These notes follow one small designed protein, a minibinder of 67 residues, as its side chains were varied against a single target. The target was a toxin protein from Lactobacillaceae, and the chain used may be only one domain of it.

Target sequence: MGWGREAEVKQVIALVKSNREKWRMSHRRKNMAAMVTLGIDRDEILNEIYAKITWLDYVSGPENDNHTPPIPGPIWVFGLNLEDVECYLKFQIKNENIIFWISVHPAEHALVYPYKR

Starting binder sequence: MNLENFTEEEIKEMGYQSAEDFIEFVSDLPASNERKKKLLKLYKKYFKKLYGMEPSKKIEEFIKKLD

Predicted structure:
Amino acid sequence: MGWGREAEVKQVIALVKSNREKWRMSHRRKNMAAMVTLGIDRDEILNEIYAKITWLDYVSGPENDNHTPPIPGPIWVFGLNLEDVECYLKFQIKNENIIFWISVHPAEHALVYPYKR
Amino acid sequence: MNLENFTEEEIKEMGYQSAEDFIEFVSDLPASNERKKKLLKLYKKYFKKLYGMEPSKKIEEFIKKLD
């Protein structure tokens, strides 16, 4: 059960990190507010994610998009302390390995990390 | 204010956002309704280029709201 998913999580985070130049972040209101709350800009947030994120930070996914029409690409959820604040991180992998960060903001509820002890 | 304040890369990125998130973004811009409509039309163009399909009808509905 966790065997195939654990390997998949390791593979996806490796893919995400090897495509740093293809990271894009949504301009949604919550993300913009998060930059103010954390006291850092977009580049600083993404650099901190890049420096810190590992497969152990996995929360959930992959999931398909629920919009109408559905936007292609798997959606993954991770959690990570940014500026000492636990943050909810959600990205969708697009064509050409574009990593689109849909959510980068403080978590509203404690996150559960299946692979952390 | 507006289209001239966006880099070429930022304009291309418009199509990656969901319709709901893009409408939220446009709603918050300090821009005229004419400029907001131009952005929504560009979004439709880039969304279709990226995914080969039309975005949510919410985009057209929002354009009509700005008239």
């Amino acid at each position: 059960m966790g065997w195939g998913r654990e390997a998949e999580v390791k593979q996806v985070i490796a893919l995400v990190k090897s495509n740093r130049e293809k990271w894009r972040m949504s301009h949604r209101r919550k993300n913009m507010a998060a930059m103010v709350t954390l006291g850092i800009d977009r580049d600083e947030i993404l650099n901190e994610i890049y420096a810190k994120i590992t497969w152990l930070d996995y929360v959930s996914g992959p999931e398909n998009d629920n919009h109408t029409p559905p936007i292609p690409g798997p959606i993954w959820v991770f959690g990570l302390n940014l500026e000492d604040v636990e943050c909810y991180l959600k990205f969708q992998i697009k064509n050409e390995n574009i990593i689109f960060w849909i959510s980068v903001h403080p978590a509203e509820h404690a996150l559960v990390y299946p692979y952390k002890r | 204010m507006n289209l001239e304040n966006f880099t070429e890369e930022e304009i291309k990125e418009m199509g990656y956002q969901s319709a709901e998130d893009f409408i939220e973004f446009v709603s918050d811009l300090p821009a005229s309704n004419e400029r907001k409509k131009k952005l929504l039309k560009l979004y439709k163009k880039y969304f279709k280029k990226l995914y080969g399909m039309e975005p949510s009808k919410k985009i057209e509905e929002f354009i009509k709201k700005l008239d």

The site on the target combined positive charge with greasy surface. Arg24 lay on a strand, Ser26, His27 and Arg28 on a loop, and Arg29 at a helix. A second loop carried His67, Pro69, Ile71 and Pro72, and neighboring strands supplied Lys94, Ile98 and Phe100.

The starting binder was built from three helices. On helix 1, Glu13 formed a salt bridge with target Arg24, and Tyr16 lay against Lys94, Ile98 and Phe100. In the loop that followed, Gln17 hydrogen-bonded to His27. Helix 2 offered Asp21 to Arg28, Glu24 and Asp28 to Arg29, and Phe25 to His27. Phe47 and Tyr51 on helix 3 covered Ile71, and Met53, in the loop after it, met Pro69.

Both the structures and the effects on binding were computed, and none has been tested by experiment. Each variant was compared with the reference, the best design so far. A variant predicted to improve on it became the new reference with all its mutations; otherwise the reference stood.

The first variant combined glutamine 17 to tyrosine with aspartate 21 to glutamate. Predicted consequence of the pair: much weakened binding. In the reference, Gln17 touched Ser26 and Phe100 and hydrogen-bonded to His27, while Asp21 paired with Arg28. The model could no longer place the variant reliably. Glutamate keeps the negative charge, so the bulk of the tyrosine may have been the harder change to absorb, but the pair was not separated.

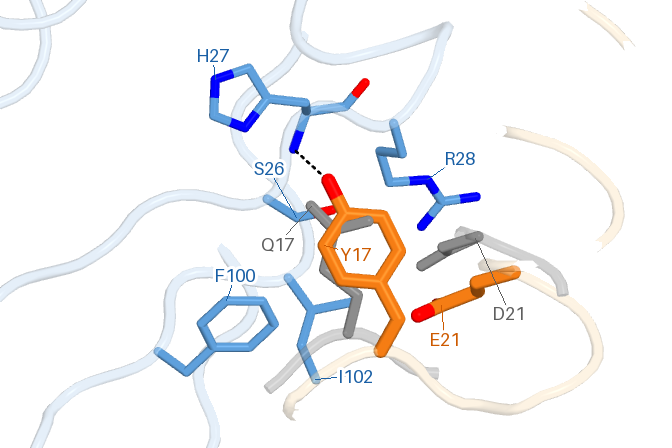
Glutamine 17 to tyrosine and aspartate 21 to glutamate are shown with the old side chains in gray, the new ones in orange, and target residues including Ser26, His27, Arg28 and Phe100 in blue. These views use one predicted model apiece and draw its polar contacts as dashes; the text goes by what most predictions agree on, which may be fewer bonds.

Next came phenylalanine 25 to isoleucine with tyrosine 51 to histidine. The complex between the target and this variant was predicted to bind about as tightly as the reference. Ile25 still covered His27 and also reached Arg28. His51 made only marginal contact with Ile71, Pro72 and Lys94, where Tyr51 had packed and hydrogen-bonded to Lys94. Met53 gained contact with Ile71, while Gln17 lost its bond to the His27 backbone. Small gains may have offset small losses.

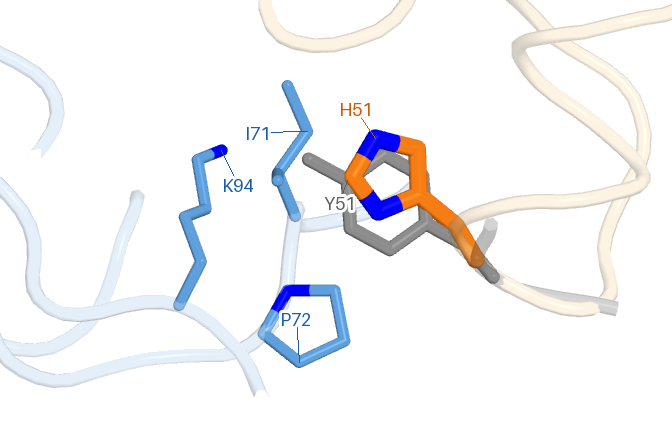
Tyrosine 51 to histidine is shown beside the target's Ile71, Pro72 and Lys94.

Change: glutamate 9 to aspartate, glutamine 17 to asparagine and aspartate 21 to leucine. Predicted effect on the binder's hold on the target: far looser. Glu9 had no lasting contact to lose. Asn17 was shorter than the glutamine that had reached His27, and Leu21 had no charge to offer Arg28. Either could plausibly have hurt; with no dependable placement of the variant, their shares stayed unknown.

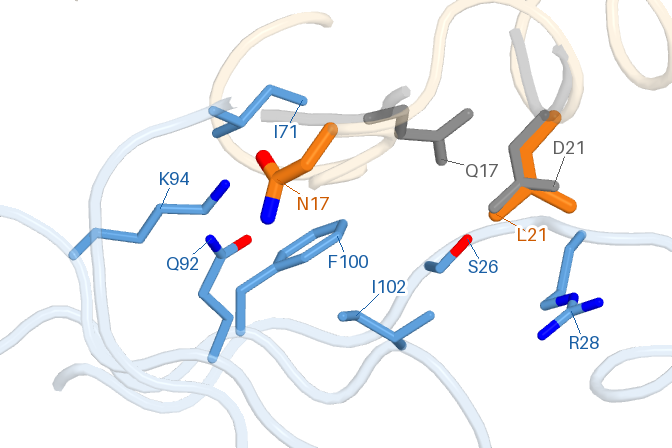
Glutamine 17 to asparagine and aspartate 21 to leucine are laid onto the earlier design's pose, near target residues including Ser26, Arg28 and Phe100.

The following variant joined glutamine 17 to tyrosine, aspartate 28 to serine and proline 55 to tyrosine. Predicted consequence of the three: much weakened binding. Asp28 had formed a salt bridge with Arg29, and serine, being neutral, could not replace it. Pro55 had only grazed Pro69. The modeled interface was lost as a whole, so the result could not be assigned to one mutation.

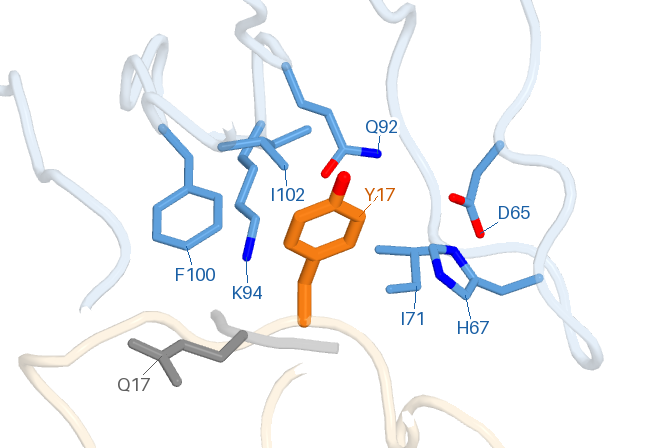
Glutamine 17 to tyrosine is shown with target residues including His67, Ile71, Lys94 and Phe100.

Two contact positions changed next: glutamate 13 to aspartate on helix 1 and methionine 53 to phenylalanine in the loop after helix 3. The complex between the target and this variant was predicted to bind more tightly than the reference, and both mutations were carried forward. Asp13 kept the salt bridge with Arg24. Phe53 still met Pro69 and now covered Pro72 as well. A broad aromatic ring suits a proline-rich surface, which may explain part of the gain, though the two mutations were never tested apart.

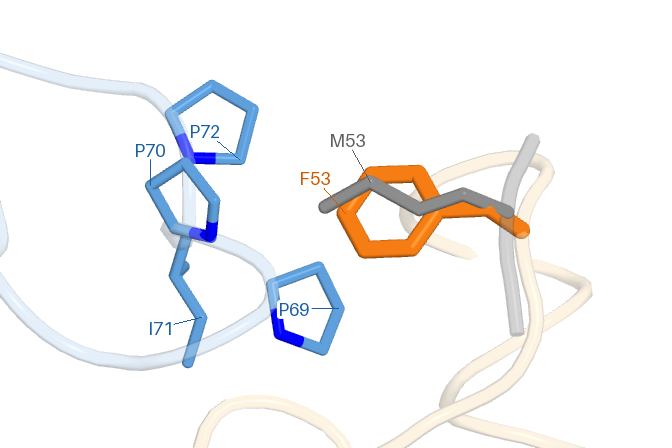
Methionine 53 to phenylalanine is shown against the target's Pro69, Pro70, Ile71 and Pro72.

Change: glutamate 20 to lysine, glutamate 24 to lysine and glutamate 54 to glycine. Predicted effect on the binder's hold on the target: far looser. Glu24 had been the important contact, with a salt bridge to Arg29 and a hydrogen bond to its backbone. Glu20 and Glu54 lay at the margins, near His67 and Pro69. A lysine at position 24 would put positive charge beside positive charge, a likely contributor to the loss of a credible pose.

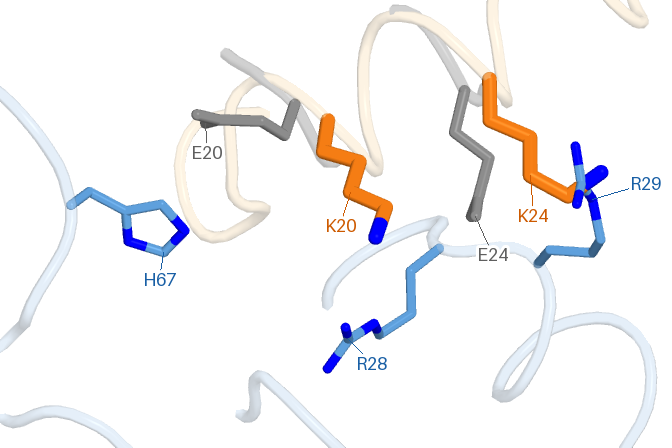
Glutamate 24 to lysine and glutamate 20 to lysine are laid onto the earlier design's pose, near the target's Arg28, Arg29 and His67.

Then a single mutation, aspartate 28 to serine, was tried alone. Its predicted consequence: much weakened binding. With nothing else altered, the result belonged to this position. Asp28 had one listed contact, the salt bridge with Arg29, and serine carries no charge to maintain it. Glu24 also engaged Arg29, but apparently did not make up for the missing partner.

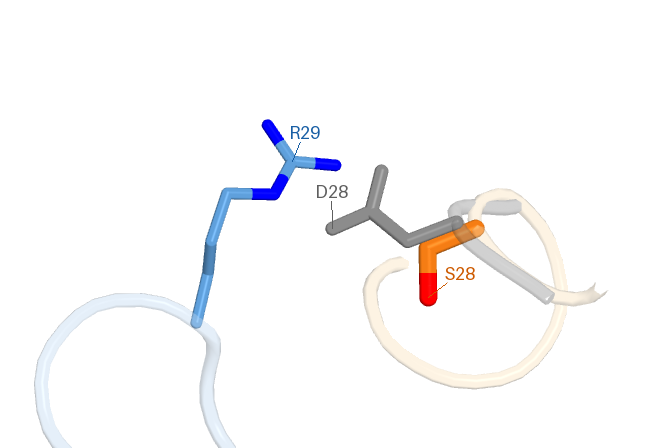
Aspartate 28 to serine is shown beside the target's Arg29.

The next variant carried aspartate 13 to glutamine and phenylalanine 47 to arginine. The complex between the target and this variant was predicted to bind far less tightly than the reference. Asp13 had paired with Arg24, and glutamine is neutral. Phe47 had rested on Ile71, where arginine would bring charge to a greasy contact. Both changes clashed with their surroundings on simple chemical grounds, and the test did not show which mattered more.

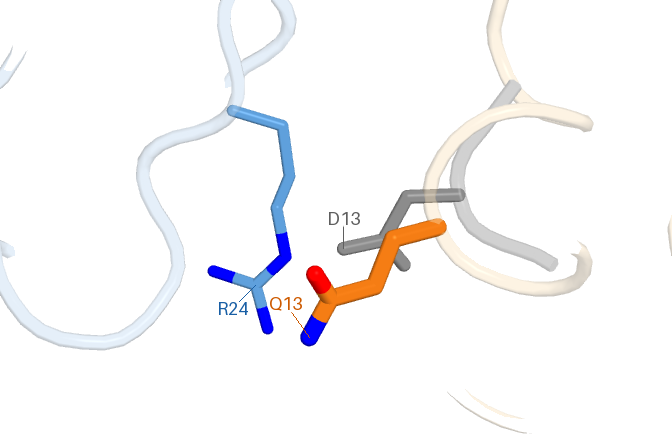
Aspartate 13 to glutamine is shown beside the target's Arg24.

Change: tyrosine 16 to lysine and phenylalanine 25 to valine. Predicted effect on the binder's hold on the target: far looser. Tyr16 had covered Lys94, Ile98 and Phe100, and Phe25 had covered His27. Lysine would set a positive charge near Lys94 and give up the aromatic ring, while valine offered less surface than phenylalanine. The lysine looks like the harsher substitution, but that is an inference from a joint result.

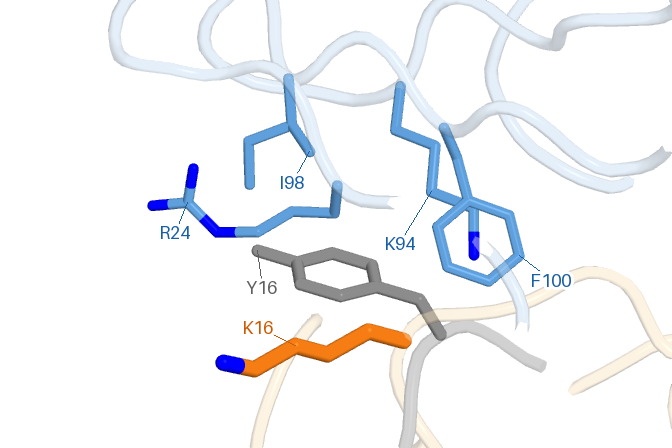
Tyrosine 16 to lysine is shown with the target's Arg24, Lys94, Ile98 and Phe100.

Glutamine 17 to threonine was also tested alone. Its predicted consequence: much weakened binding. In the reference, Gln17 hydrogen-bonded to Ser26 and to the His27 backbone and packed against Ser26 and Phe100. Threonine is polar too, but shorter, so it probably could not span the same contacts. The model no longer gave a trustworthy placement, and here position 17 alone was responsible.

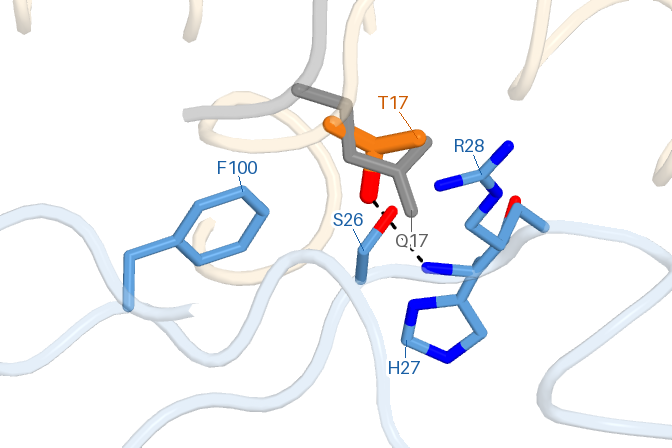
Glutamine 17 to threonine is shown near the target's Ser26, His27, Arg28 and Phe100.

A greasier set followed: glutamate 24 to phenylalanine, phenylalanine 25 to leucine and tyrosine 51 to leucine. The complex between the target and this variant was predicted to bind far less tightly than the reference. Phe24 could not form the salt bridge that Glu24 made with Arg29, and Leu51 could not form the hydrogen bond that Tyr51 made with Lys94. Losing polar partners for two positively charged residues probably hurt, although the three mutations were not separated.

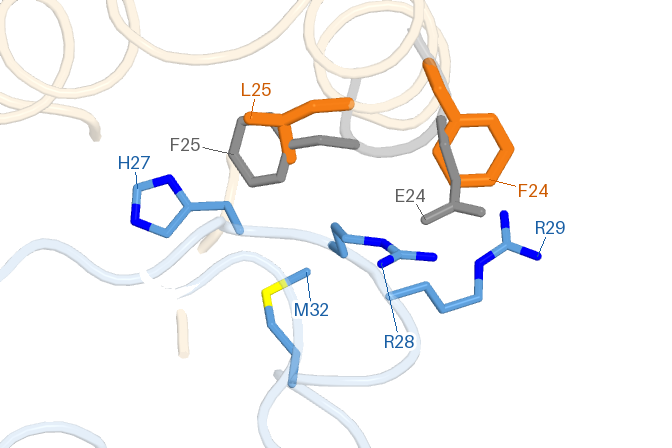
Glutamate 24 to phenylalanine and phenylalanine 25 to leucine are shown near the target's His27, Arg28, Arg29 and Met32.

Change: glutamine 17 to lysine and phenylalanine 25 to tyrosine. Predicted effect on the binder's hold on the target: far looser. Lysine matches glutamine for reach but adds a positive charge, a poor prospect in a site already crowded with arginine and lysine. Tyr25 kept an aromatic ring for His27 and seems the milder change. Without a reliable pose, this remained a reasoned guess.

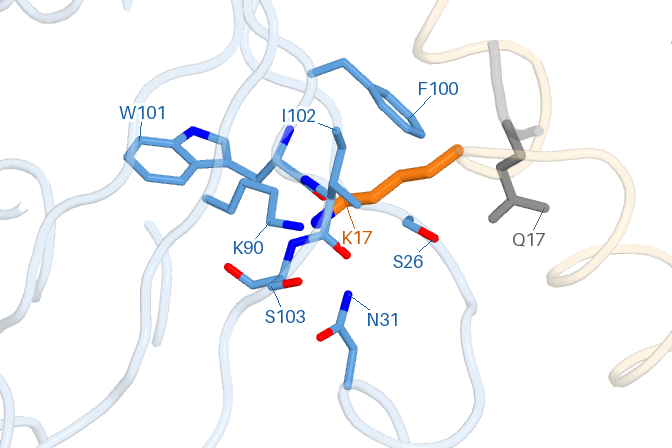
Glutamine 17 to lysine is laid onto the earlier design's pose, near target residues including Ser26, Phe100 and Ile102.

The next single mutation was methionine 14 to phenylalanine, on helix 1. Its predicted consequence: strengthened binding, and Phe14 entered the reference. Neither the old nor the new side chain showed a lasting contact with the target in this comparison. The listed contacts therefore did not explain the gain, though the mutation stood alone and the credit was its own.

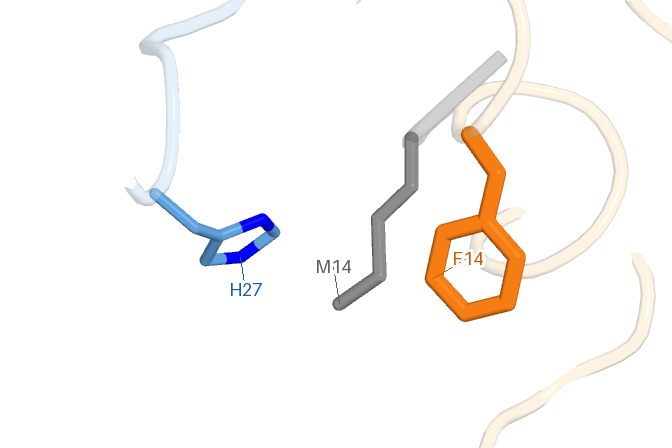
Methionine 14 to phenylalanine is shown near the target's His27.

Two aromatic residues were then altered together: phenylalanine 25 to tyrosine and tyrosine 51 to phenylalanine. The complex between the target and this variant was predicted to bind less tightly than the reference, a plain loss but not a collapse. Tyr25 still covered His27. Phe51 kept Ile71 and packed against Lys94, but lost Pro72 and the hydrogen bond to Lys94. The backbone of Leu50 gained a hydrogen bond to Asn95. The missing hydroxyl at position 51 may have been the main cost.

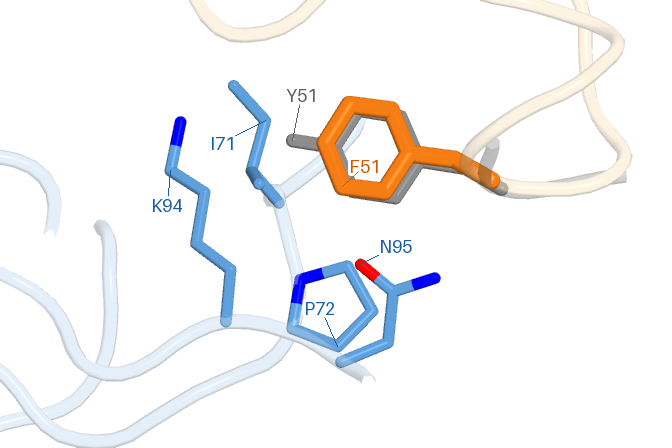
Tyrosine 51 to phenylalanine is shown beside the target's Ile71, Pro72, Lys94 and Asn95.

Change: arginine 35 to glutamine, on helix 3. Predicted effect on the binder's hold on the target: neither noticeably tighter nor looser. Neither side chain had a lasting contact with the target, so a near-neutral result was unsurprising. The reference kept Arg35.

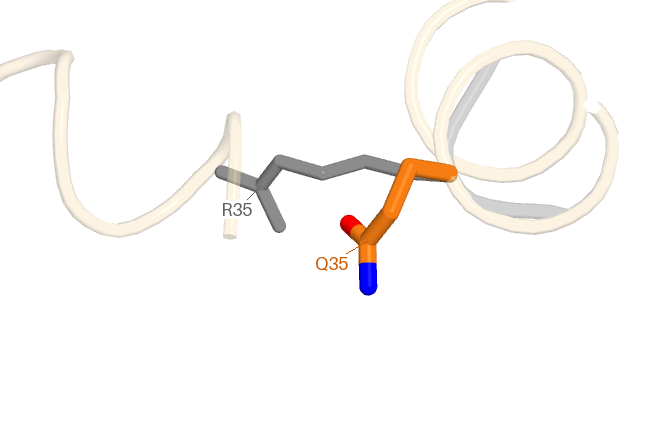
Arginine 35 to glutamine is shown at a position with no target residue close enough to be drawn.

That mutation returned in a trio: glutamine 17 to methionine, arginine 35 to glutamine and lysine 38 to glutamate. Predicted consequence of the three: strengthened binding, and all were carried forward. Met17 gave up the hydrogen bonds to Ser26 and His27 but packed against His27, Arg28 and Phe100. Positions 35 and 38 still lacked lasting target contacts. Elsewhere, Glu10 gained a salt bridge with Arg42, and Asp13 packed on Arg24. Methionine's long, flexible, uncharged chain may have suited the site, but its share was not isolated.

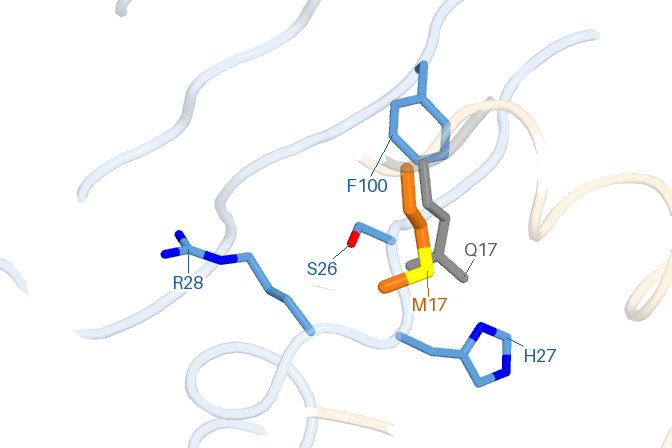
Glutamine 17 to methionine is shown near the target's Ser26, His27, Arg28 and Phe100.

The next variant combined phenylalanine 14 to leucine, glutamate 24 to tyrosine and glutamate 54 to aspartate. The complex between the target and this variant was predicted to bind far less tightly than the reference. In the updated reference Phe14 did contact His27, and Glu24 still held Arg29 through a salt bridge and a hydrogen bond to its backbone. Tyrosine lacks the negative charge for that salt bridge, a likely problem. Glu54 had only a marginal contact. Once more, no dependable pose emerged.

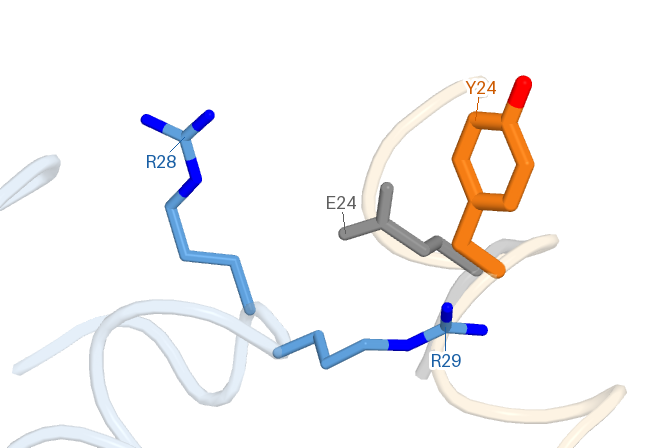
Glutamate 24 to tyrosine is shown beside the target's Arg28 and Arg29.

Change: aspartate 13 to glutamate and methionine 17 to tyrosine. Predicted effect on the binder's hold on the target: far looser. Glu13 preserved the salt bridge with Arg24. Tyr17 hydrogen-bonded to His27 and touched Ser26 and Phe100, but the contact with Arg28 was gone, and so was Phe14's contact with His27. The bulkier ring may have disturbed its neighbors. Still, this variant kept a recognizable interface, and the contacts alone did not account for so large a loss.

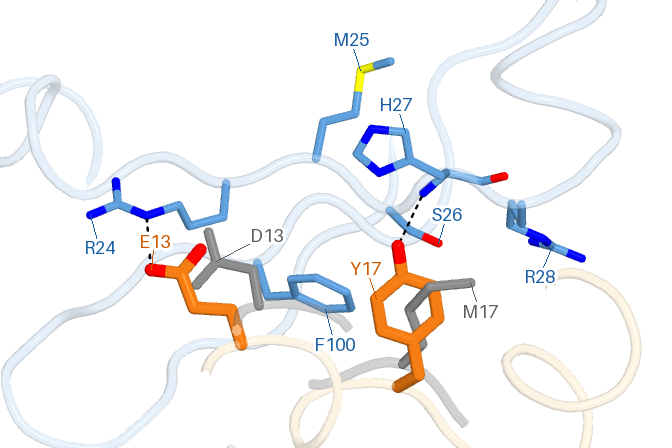
Methionine 17 to tyrosine and aspartate 13 to glutamate are shown near target residues including Arg24, His27, Arg28 and Phe100.

Finally, tyrosine 16 to phenylalanine was paired with glutamate 54 to phenylalanine. Predicted consequence of the pair: preserved binding, to within a small margin. Phe16 covered Lys94, Ile98 and Phe100 just as Tyr16 had, so the ring appeared to matter more than the hydroxyl. Position 54 stayed at the edge of Pro69 with either side chain. The reference was left unchanged.

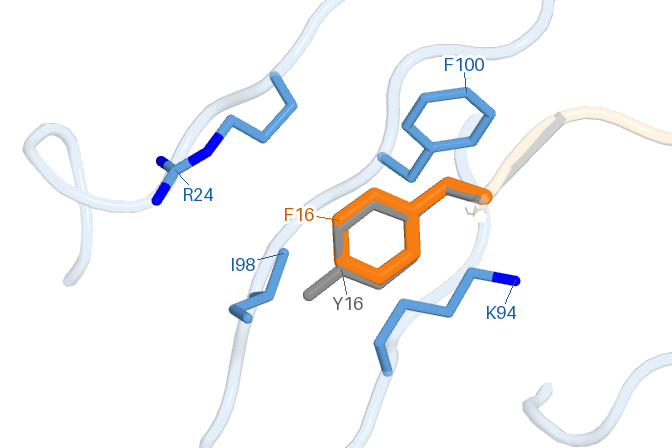
Tyrosine 16 to phenylalanine is shown with the target's Arg24, Lys94, Ile98 and Phe100.

The best design overall was therefore the variant that introduced Met17, Gln35 and Glu38, on top of the earlier Asp13, Phe14 and Phe53. It was predicted to bind far more tightly than the starting binder.

Final binder sequence: MNLENFTEEEIKDFGYMSAEDFIEFVSDLPASNEQKKELLKLYKKYFKKLYGFEPSKKIEEFIKKLD

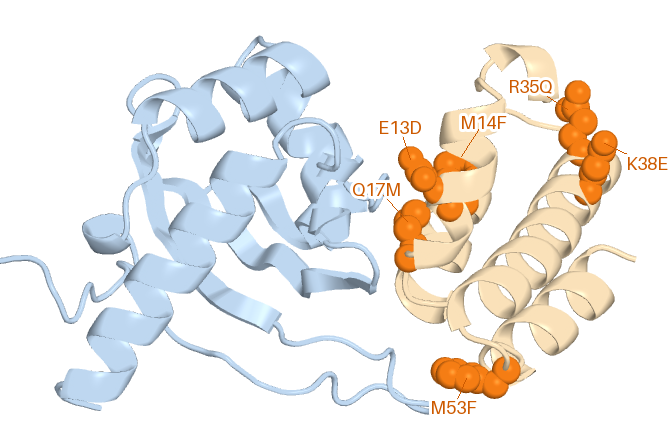
The whole final complex is shown with the target in pale blue, the binder in pale orange, and the side chains that differ from the start as orange spheres.

What did this target seem to want from a binder? First, the predictions favored negative charge facing its arginines. Asp28 had the clearest support, because serine there was tested alone and the predicted loss was large. Glu24 fitted the same pattern: lysine, phenylalanine and tyrosine all appeared in much weaker variants, though always with other mutations. At position 13, aspartate and glutamate both kept the salt bridge with Arg24, while neutral glutamine appeared only in a failed pair. Asp21 faced Arg28 and was best left alone, since even glutamate there came with a large predicted loss, in company with Tyr17.

Second, the greasy patches favored broad, mostly aromatic side chains. Position 16 needed a ring over Ile98 and Phe100, and tyrosine or phenylalanine served. Phe47 on Ile71 and Phe53 on Pro69 and Pro72 fitted the same idea, with less certainty because their mutations came in pairs. Phe14 helped on its own, for reasons the contacts did not fully show. Position 25 tolerated isoleucine in one near-neutral pair, so an aromatic was not strictly required there. Tyr51 could both pack and hydrogen-bond to Lys94, and keeping it was the safer choice, although histidine passed in that same pair.

Position 17 was the most exacting. Threonine alone failed, and asparagine, lysine and tyrosine failed in company, while methionine arrived with a gain. The pattern suggests a long, flexible, uncharged side chain: not short, not bulky and not positive. Above all, the predictions advised against placing lysine or arginine in the contact surface, and against trading an acid that holds an arginine for a neutral residue.